Antibody Fv design against a phosphotransferase IIB component

The target was the phosphotransferase system (PTS) lichenan-specific enzyme IIB component.

Target sequence: MKILLVCAGGMSTSLVMKKIRAAFGEDEADWSVNADSVENLEQIIDDYDVVLLGPQIGYKKNQLLEMAKEKNKPLDVINSMDYGMGNGINILKQIKKMINK

Starting Fv, numbered sequentially along each chain: VH: QVHLVQSGAEVKKPGASVKVSCKASGYILLFYGFHWVRQAPGQRLEWMGWIQNFDGFTRYSQKFQDRVTITRDTSASTAYMELSSLRSEDTAVYYCALTQFTGYQIIEVIWGQGTMVTVSS VL: DIVMTQSPDSLAVSLGERATINCKSSQNKKGSKLGSKDLAWYQQKPGQPPKLLFYWISTRASGVPDRFSGSGSGTDFTLTISSLQAEDVAVYYCHQDLFLTHTFGGGTKVEIK

Computed backbone of the complex, before any changes:
Amino acid sequence: MKILLVCAGGMSTSLVMKKIRAAFGEDEADWSVNADSVENLEQIIDDYDVVLLGPQIGYKKNQLLEMAKEKNKPLDVINSMDYGMGNGINILKQIKKMINK
Amino acid sequence: QVHLVQSGAEVKKPGASVKVSCKASGYILLFYGFHWVRQAPGQRLEWMGWIQNFDGFTRYSQKFQDRVTITRDTSASTAYMELSSLRSEDTAVYYCALTQFTGYQIIEVIWGQGTMVTVSS
Amino acid sequence: DIVMTQSPDSLAVSLGERATINCKSSQNKKGSKLGSKDLAWYQQKPGQPPKLLFYWISTRASGVPDRFSGSGSGTDFTLTISSLQAEDVAVYYCHQDLFLTHTFGGGTKVEIK
């Protein structure tokens, strides 16, 4: 699984990515987490299996969801509390729900 | 409810700088952003830039990026806009606006009262 | 860069009649649909800050009267006031957020005929 985090331009999510990676077990040994800006999303979305929006740009979900559905890519906003607390375990659970695992 | 209060009117000479503040109060969520928008007399609204509270990320209008700096004080829920190298064309009302949201839905868009900045010799 | 073009620049309408304000986006023509749904309308009365009327083309902000409606798709958007009231005299702006860069239209002044 290749996971994409989409944030507002500045890579403020490095702690959250670390926390998600730290939650990986044996079942996620070949999984990856990358981040990019919203302006690149349409160009790069095909390289990923699941897309998560940072809460800072969560209001963009309706704009982006139609495009993601056309490309058969799950897209949702990270739970605001889990993002703010850096709760990588809960964010990984959210990701697994989005991909039906 | 959220309220925005901006600093008072200012008179500046060409070449100076101005720094306008915008303090938010009321029920403020974890994720919100401040926008700065100006309006010269009788003219359209011009978006100047935006700052995200959580991580301090900024985006500026191409027109203003060389002269504008937007900052915030996280402990005071306050944003600042500083415009340097002032010209007479910078005479305008400067507004701040706050957006806050949960997940994927905008909850509030609130505007400050505006700050008149007059640039004259 | 997105350019938001409003028409007309000025509109005089009799009380109780329909007012129609148009907004056209120059958005990217490479088939991208990003930004088209993030269109808002603002009302600004003299001496006041702007007030949000609609976001996401047609989603009504709190407290906006039923006589206002927002519509459109693609690059063409419309704000309609079905029966103009005296308190509707204002300048109306469309606005778009594309990739966290914001653009306002030039405004449409609505007056009583």

All structures and binding outcomes here were predicted by computation, and none was measured.

Variant 1. Light-chain Gly35Ile, in CDR-L1, left predicted binding unchanged. The glycine only grazed target Gln63, and the much larger isoleucine did no more. New contacts elsewhere, with target Glu42 and Tyr59, brought no net benefit, and the starting design remained the incumbent.

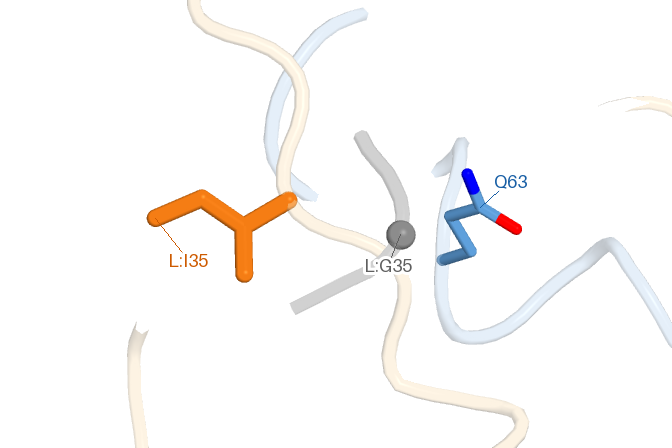
Light-chain Gly35Ile beside target Gln63, with the old side chain gray, the new one orange and target residues blue. Each close-up shows one of several predicted models, with close polar atoms joined by dashes; a bond that most other predictions lack is treated as absent in the text.

Variant 2. Light-chain Lys37Thr, also in CDR-L1, reduced predicted binding. The lysine had rested against Gln63 and formed a salt bridge with Glu66, both on a target helix. Short, neutral threonine cannot supply that charge pairing, a plausible cause of the decline, although the variant could not be placed reliably on the target.

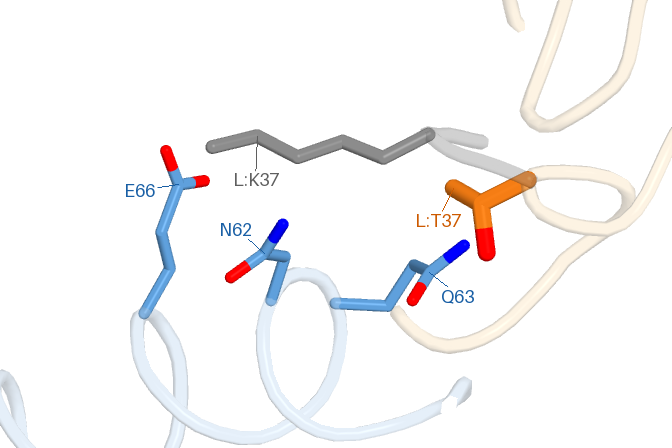
Light-chain Lys37Thr with target Asn62, Gln63 and Glu66.

Variant 3. Heavy-chain Phe54His, in CDR-H2, made the Fv far less likely to bind, by the model. The phenyl ring had lain against target Tyr83 and Gly84, and the histidine variant gave no dependable structure to compare. A tyrosine ring beside the bare backbone of a glycine probably suited a flat, nonpolar partner better than a smaller, polar imidazole.

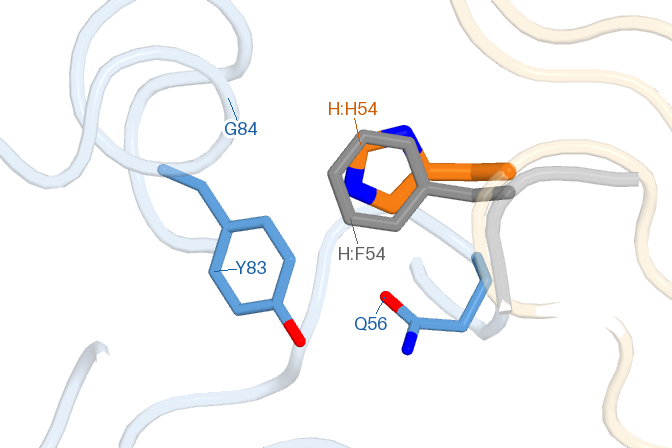
Heavy-chain Phe54His with target Gln56, Tyr83 and Gly84.

Variant 4. Light-chain Asp97Glu, in CDR-L3, improved predicted binding and became the incumbent. Glutamate kept the hydrogen bond to target Tyr59 and the salt bridge with target Lys60, while a backbone hydrogen bond to that lysine disappeared. Elsewhere, the light-chain Gly35 backbone gained a hydrogen bond to target Gln63, and some packing against target Glu42 and Ile57 was lost. The extra methylene may have preserved the charge pair while letting the light-chain loops settle more comfortably.

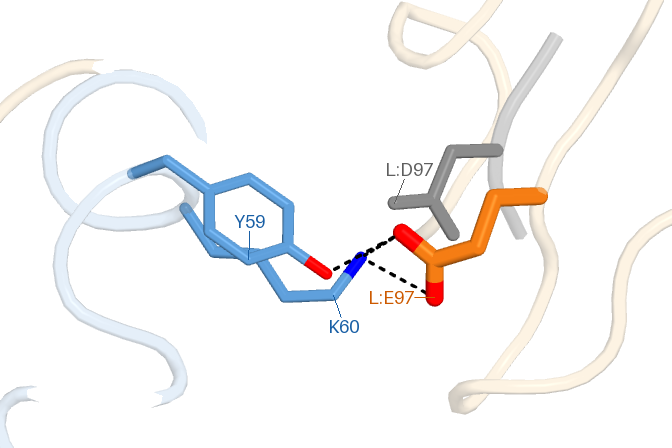
Light-chain Asp97Glu with target Tyr59 and Lys60.

Variant 5. Light-chain Leu100Trp, in CDR-L3, sharply reduced predicted binding. Leucine had touched Ala8 in a target loop, whereas the tryptophan variant's placement was too uncertain to interpret. The rigid indole may simply have been too large for the space.

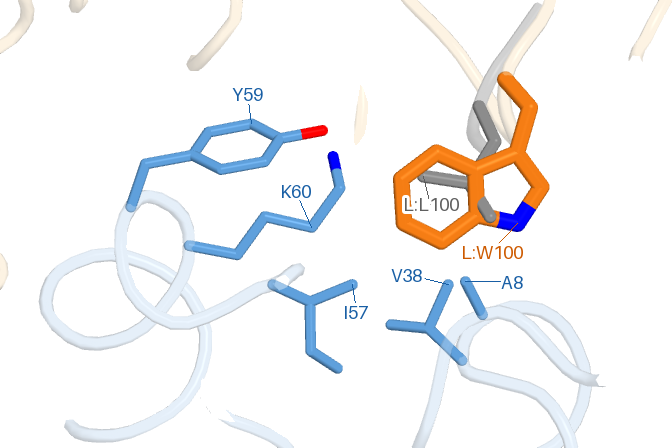
Light-chain Leu100Trp with target Ala8, Val38, Ile57, Tyr59 and Lys60.

Variant 6. Heavy-chain Tyr104Ser, in CDR-H3, made no appreciable difference to predicted binding and was not kept. Serine retained the contact with target Lys61 but lost target Val77, while light-chain Lys33 gained a salt bridge with target Glu70. Either the ring contributed little or gains elsewhere offset its removal.

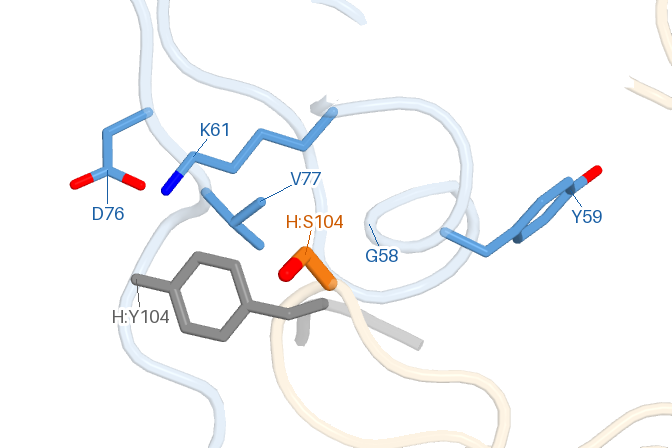
Heavy-chain Tyr104Ser with target Gly58, Tyr59, Lys61 and Val77.

Variant 7. With heavy-chain Leu30Phe, in CDR-H1, predicted binding was reduced. Leucine had only brushed target Ser80 and Gly84. Phenylalanine made firmer contact with that glycine, and heavy-chain Phe101 reached target Gly58, so the contacts did not explain the decline.

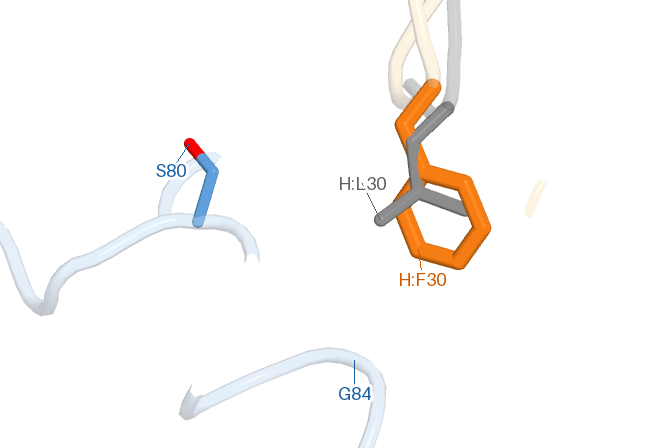
Heavy-chain Leu30Phe with target Ser80 and Gly84.

Variant 8. Heavy-chain Gly33Tyr, in CDR-H1, made the Fv more likely to bind, by the model, and was carried forward. Glycine had made no consistent contact, but tyrosine lay against target Gln56 and hydrogen-bonded to its backbone. Heavy-chain Asp55 also gained a hydrogen bond to that glutamine, and heavy-chain Phe57 reached target Gly10. The tyrosine probably filled unused space beside the target loop, offering both a ring for packing and a polar group for the backbone.

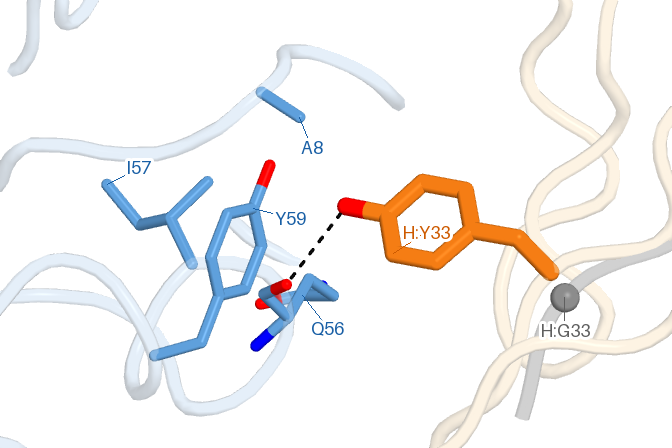
Heavy-chain Gly33Tyr with target Ala8, Gln56, Ile57 and Tyr59.

Variant 9. Heavy-chain Tyr104Pro reduced predicted binding. In this incumbent the tyrosine touched target Pro55, Gly58 and Val77, whereas proline met only target Lys61. Since serine had been tolerated earlier, loss of the ring alone was an incomplete explanation. Proline's constrained backbone may have mattered in this particular background.

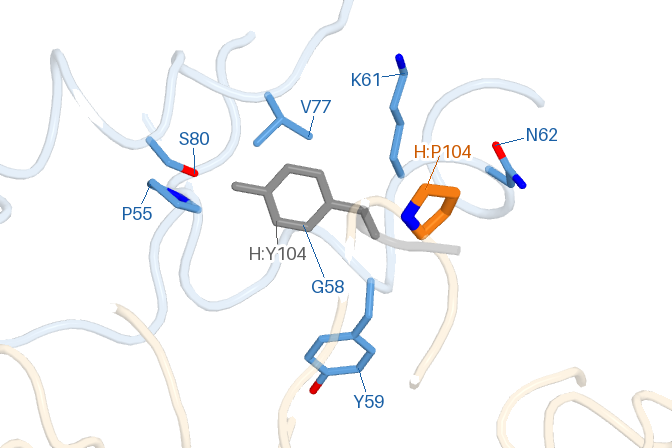
Heavy-chain Tyr104Pro with target Pro55, Gly58, Lys61 and Val77.

Variant 10. Heavy-chain Thr99Phe, in CDR-H3, improved predicted binding and joined the incumbent. Threonine had not engaged the target steadily, while phenylalanine reached target Tyr59. Nearby, heavy-chain Phe101 gained contact with target Gln56 and Gly58. Fuller aromatic packing around this stretch apparently outweighed the loss of a salt bridge between heavy-chain Arg59 and target Glu39.

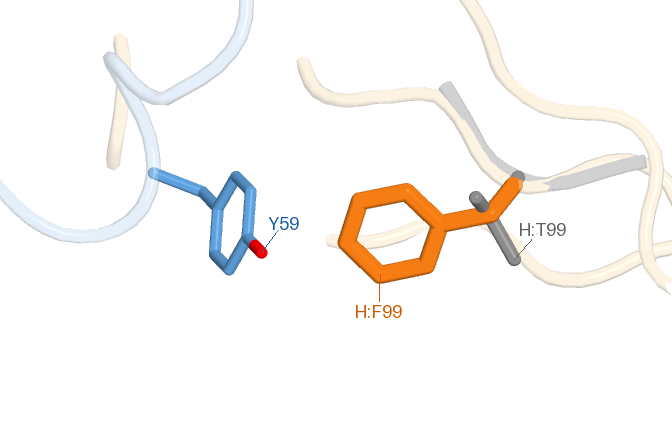
Heavy-chain Thr99Phe with target Tyr59.

Variant 11. Heavy-chain Phe101Asp, in CDR-H3, left the Fv less likely to bind, by the model. The ring had covered target Gln56, Gly58 and Tyr59. Aspartate kept only the tyrosine, adding a hydrogen bond to its backbone, and heavy-chain Tyr104 came away from target Gly58 and Val77. The polar gains, including a restored salt bridge to target Glu39, seemingly could not repay the lost packing and the cost of partly burying a charge.

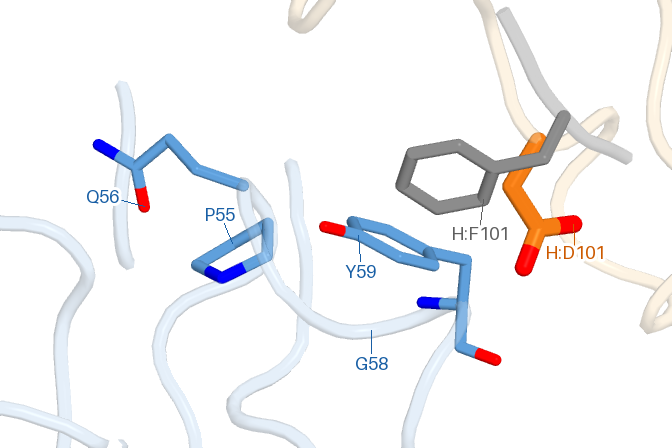
Heavy-chain Phe101Asp with target Pro55, Gln56, Gly58 and Tyr59.

Variant 12. After heavy-chain Phe57Tyr, in CDR-H2, predicted binding was unchanged and the incumbent stood. Both rings lay along target Ala8, Gly9 and Gly10. This loop of small residues appeared to reward a flat face, with little use for the added hydroxyl.

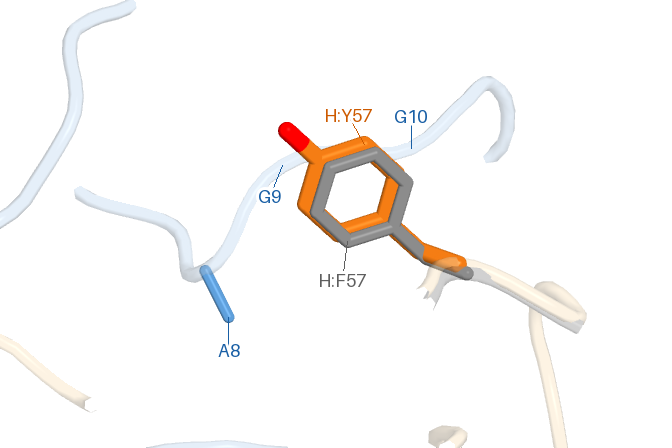
Heavy-chain Phe57Tyr with target Ala8, Gly9 and Gly10.

Variant 13. Heavy-chain Gln52Phe, in CDR-H2, reduced predicted binding. Old and new side chains both touched target Gln56, but that residue lost its packing with heavy-chain Phe31 and its hydrogen bond with heavy-chain Asp55. The bulky ring may have disturbed these neighbors, and new light-chain contacts with target Ile57 and Gln63 did not compensate.

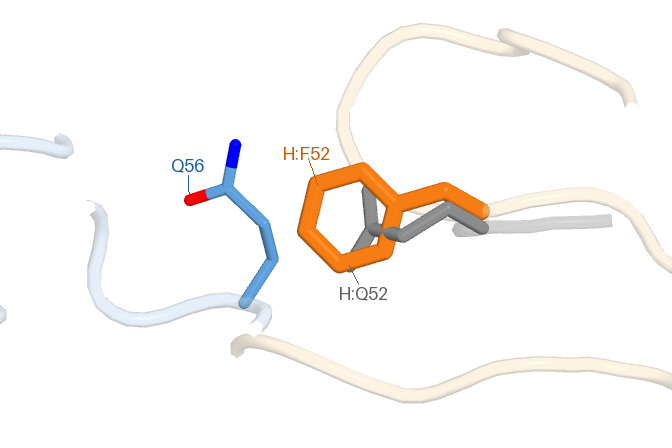
Heavy-chain Gln52Phe with target Gln56.

Variant 14. Heavy-chain Tyr104Pro, now on the incumbent carrying heavy-chain Phe99, left predicted binding about level and was not adopted. Contacts with target Gly58 and Val77 gave way to target Lys61 and Asn62. The contrast with variant 9 suggested that the edit's cost depended on the rest of CDR-H3, perhaps because the added phenylalanine helped anchor the loop.

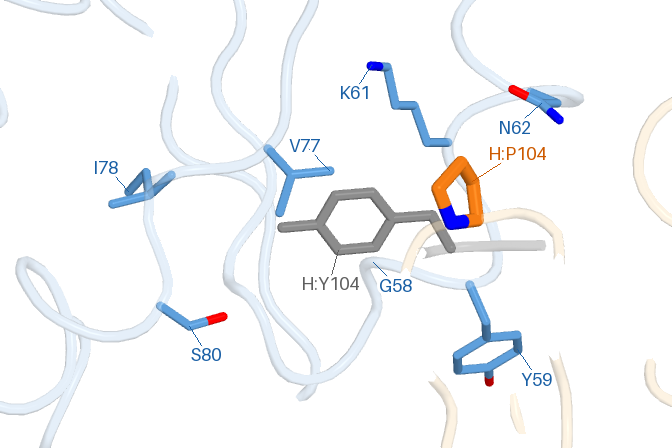
Heavy-chain Tyr104Pro with target Gly58, Lys61, Asn62 and Val77.

Variant 15. Heavy-chain Gln52Ile was about as likely to bind as the incumbent, by the model, so glutamine stayed. Like phenylalanine in variant 13, isoleucine touched target Gln56 and cost heavy-chain Asp55 its hydrogen bond to that residue. It spared the packing of heavy-chain Phe31, however, which hinted that size and shape mattered more here than polarity.

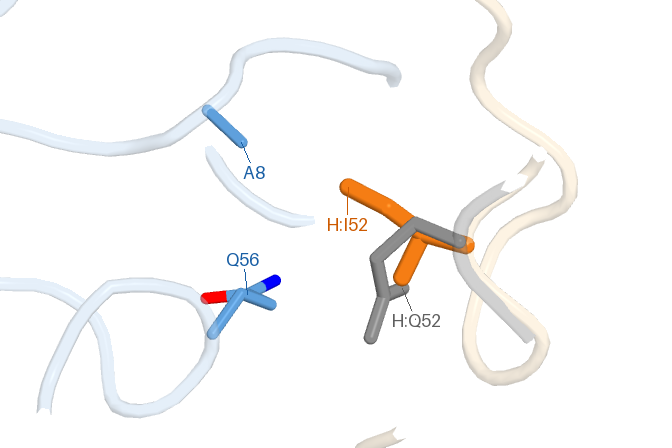
Heavy-chain Gln52Ile with target Ala8 and Gln56.

Variant 16. With heavy-chain Asp55Gly, in CDR-H2, predicted binding fell. Aspartate had nestled against target Gly10 and Ser12, hydrogen-bonding to the serine's backbone and side chain and to target Gln56. Glycine kept none of this. A carboxylate is well suited to accepting bonds from amides and hydroxyls, and a new hydrogen bond between heavy-chain Gln52 and target Gln56 was apparently too little to replace it.

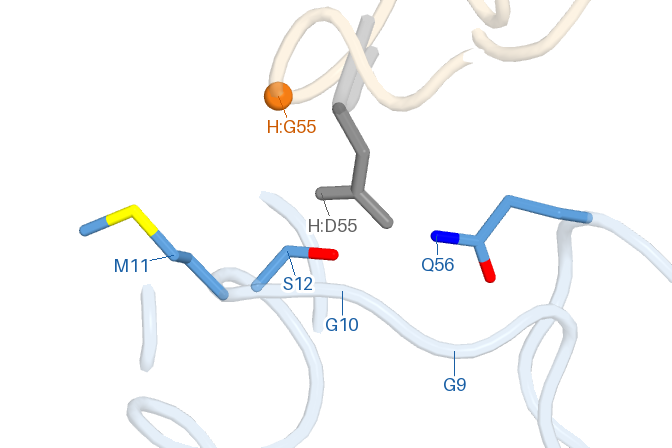
Heavy-chain Asp55Gly with target Gly10, Ser12 and Gln56.

Variant 17. Heavy-chain Phe57Trp left predicted binding unchanged and was not retained. The indole kept target Ala8 and Gly9, left Gly10 and spread to Cys7, Met11 and Gln56. Meanwhile, target Ser12 lost its contact with heavy-chain Phe54 and its backbone hydrogen bond to heavy-chain Asp55, which may have cancelled the benefit of wider coverage.

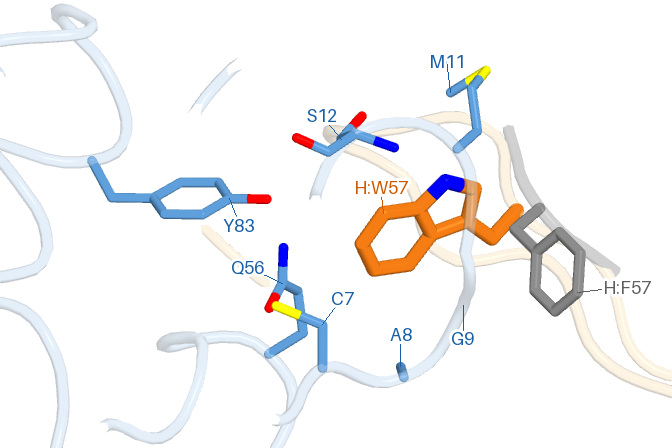
Heavy-chain Phe57Trp with target Cys7, Ala8, Gly9, Met11, Ser12 and Gln56.

The best design was variant 10, which combined light-chain Asp97Glu with heavy-chain Gly33Tyr/Thr99Phe. By the model, it was far more likely to bind than the starting Fv, and its interface was predicted with confidence.

Final Fv: VH: QVHLVQSGAEVKKPGASVKVSCKASGYILLFYYFHWVRQAPGQRLEWMGWIQNFDGFTRYSQKFQDRVTITRDTSASTAYMELSSLRSEDTAVYYCALFQFTGYQIIEVIWGQGTMVTVSS VL: DIVMTQSPDSLAVSLGERATINCKSSQNKKGSKLGSKDLAWYQQKPGQPPKLLFYWISTRASGVPDRFSGSGSGTDFTLTISSLQAEDVAVYYCHQELFLTHTFGGGTKVEIK

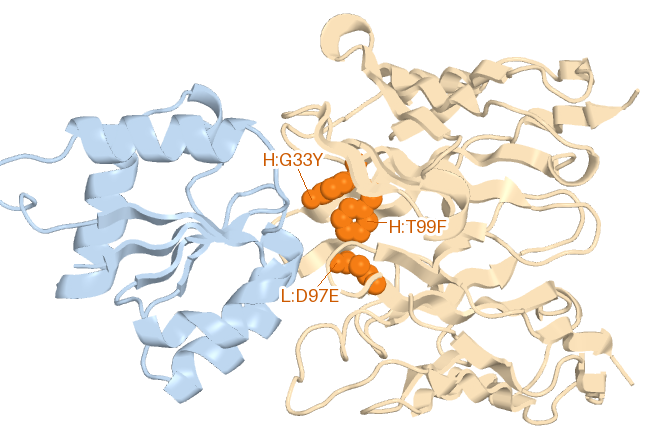
The final complex, with the target pale blue, the Fv pale orange and side chains that differ from the start as orange spheres.

The predictions favored aromatic side chains around the target's Pro55 to Tyr59 stretch, supplied by heavy-chain Phe31, Tyr33, Phe99 and Phe101. Both heavy-chain improvements came from extending idle positions toward this stretch. Beside it, the favored heavy-chain arrangement had a nonpolar ring at 54 against target Tyr83 and Gly84, aspartate at 55 for target Ser12, and phenylalanine, tyrosine or tryptophan at 57 over the target's Ala8 loop. The favored light-chain residues were glutamate at 97 for target Tyr59 and Lys60, lysine at 37 for target Glu66, and leucine at 100 near target Ala8.

The predictions disfavored polar replacements for the rings at heavy-chain 54 and 101, removal of the charged side chains at heavy-chain 55 and light-chain 37, and bulky rings at heavy-chain 30 and 52 or light-chain 100. Heavy-chain 104 and light-chain 35 were more permissive, although proline at the former was tolerated in one background and not in another.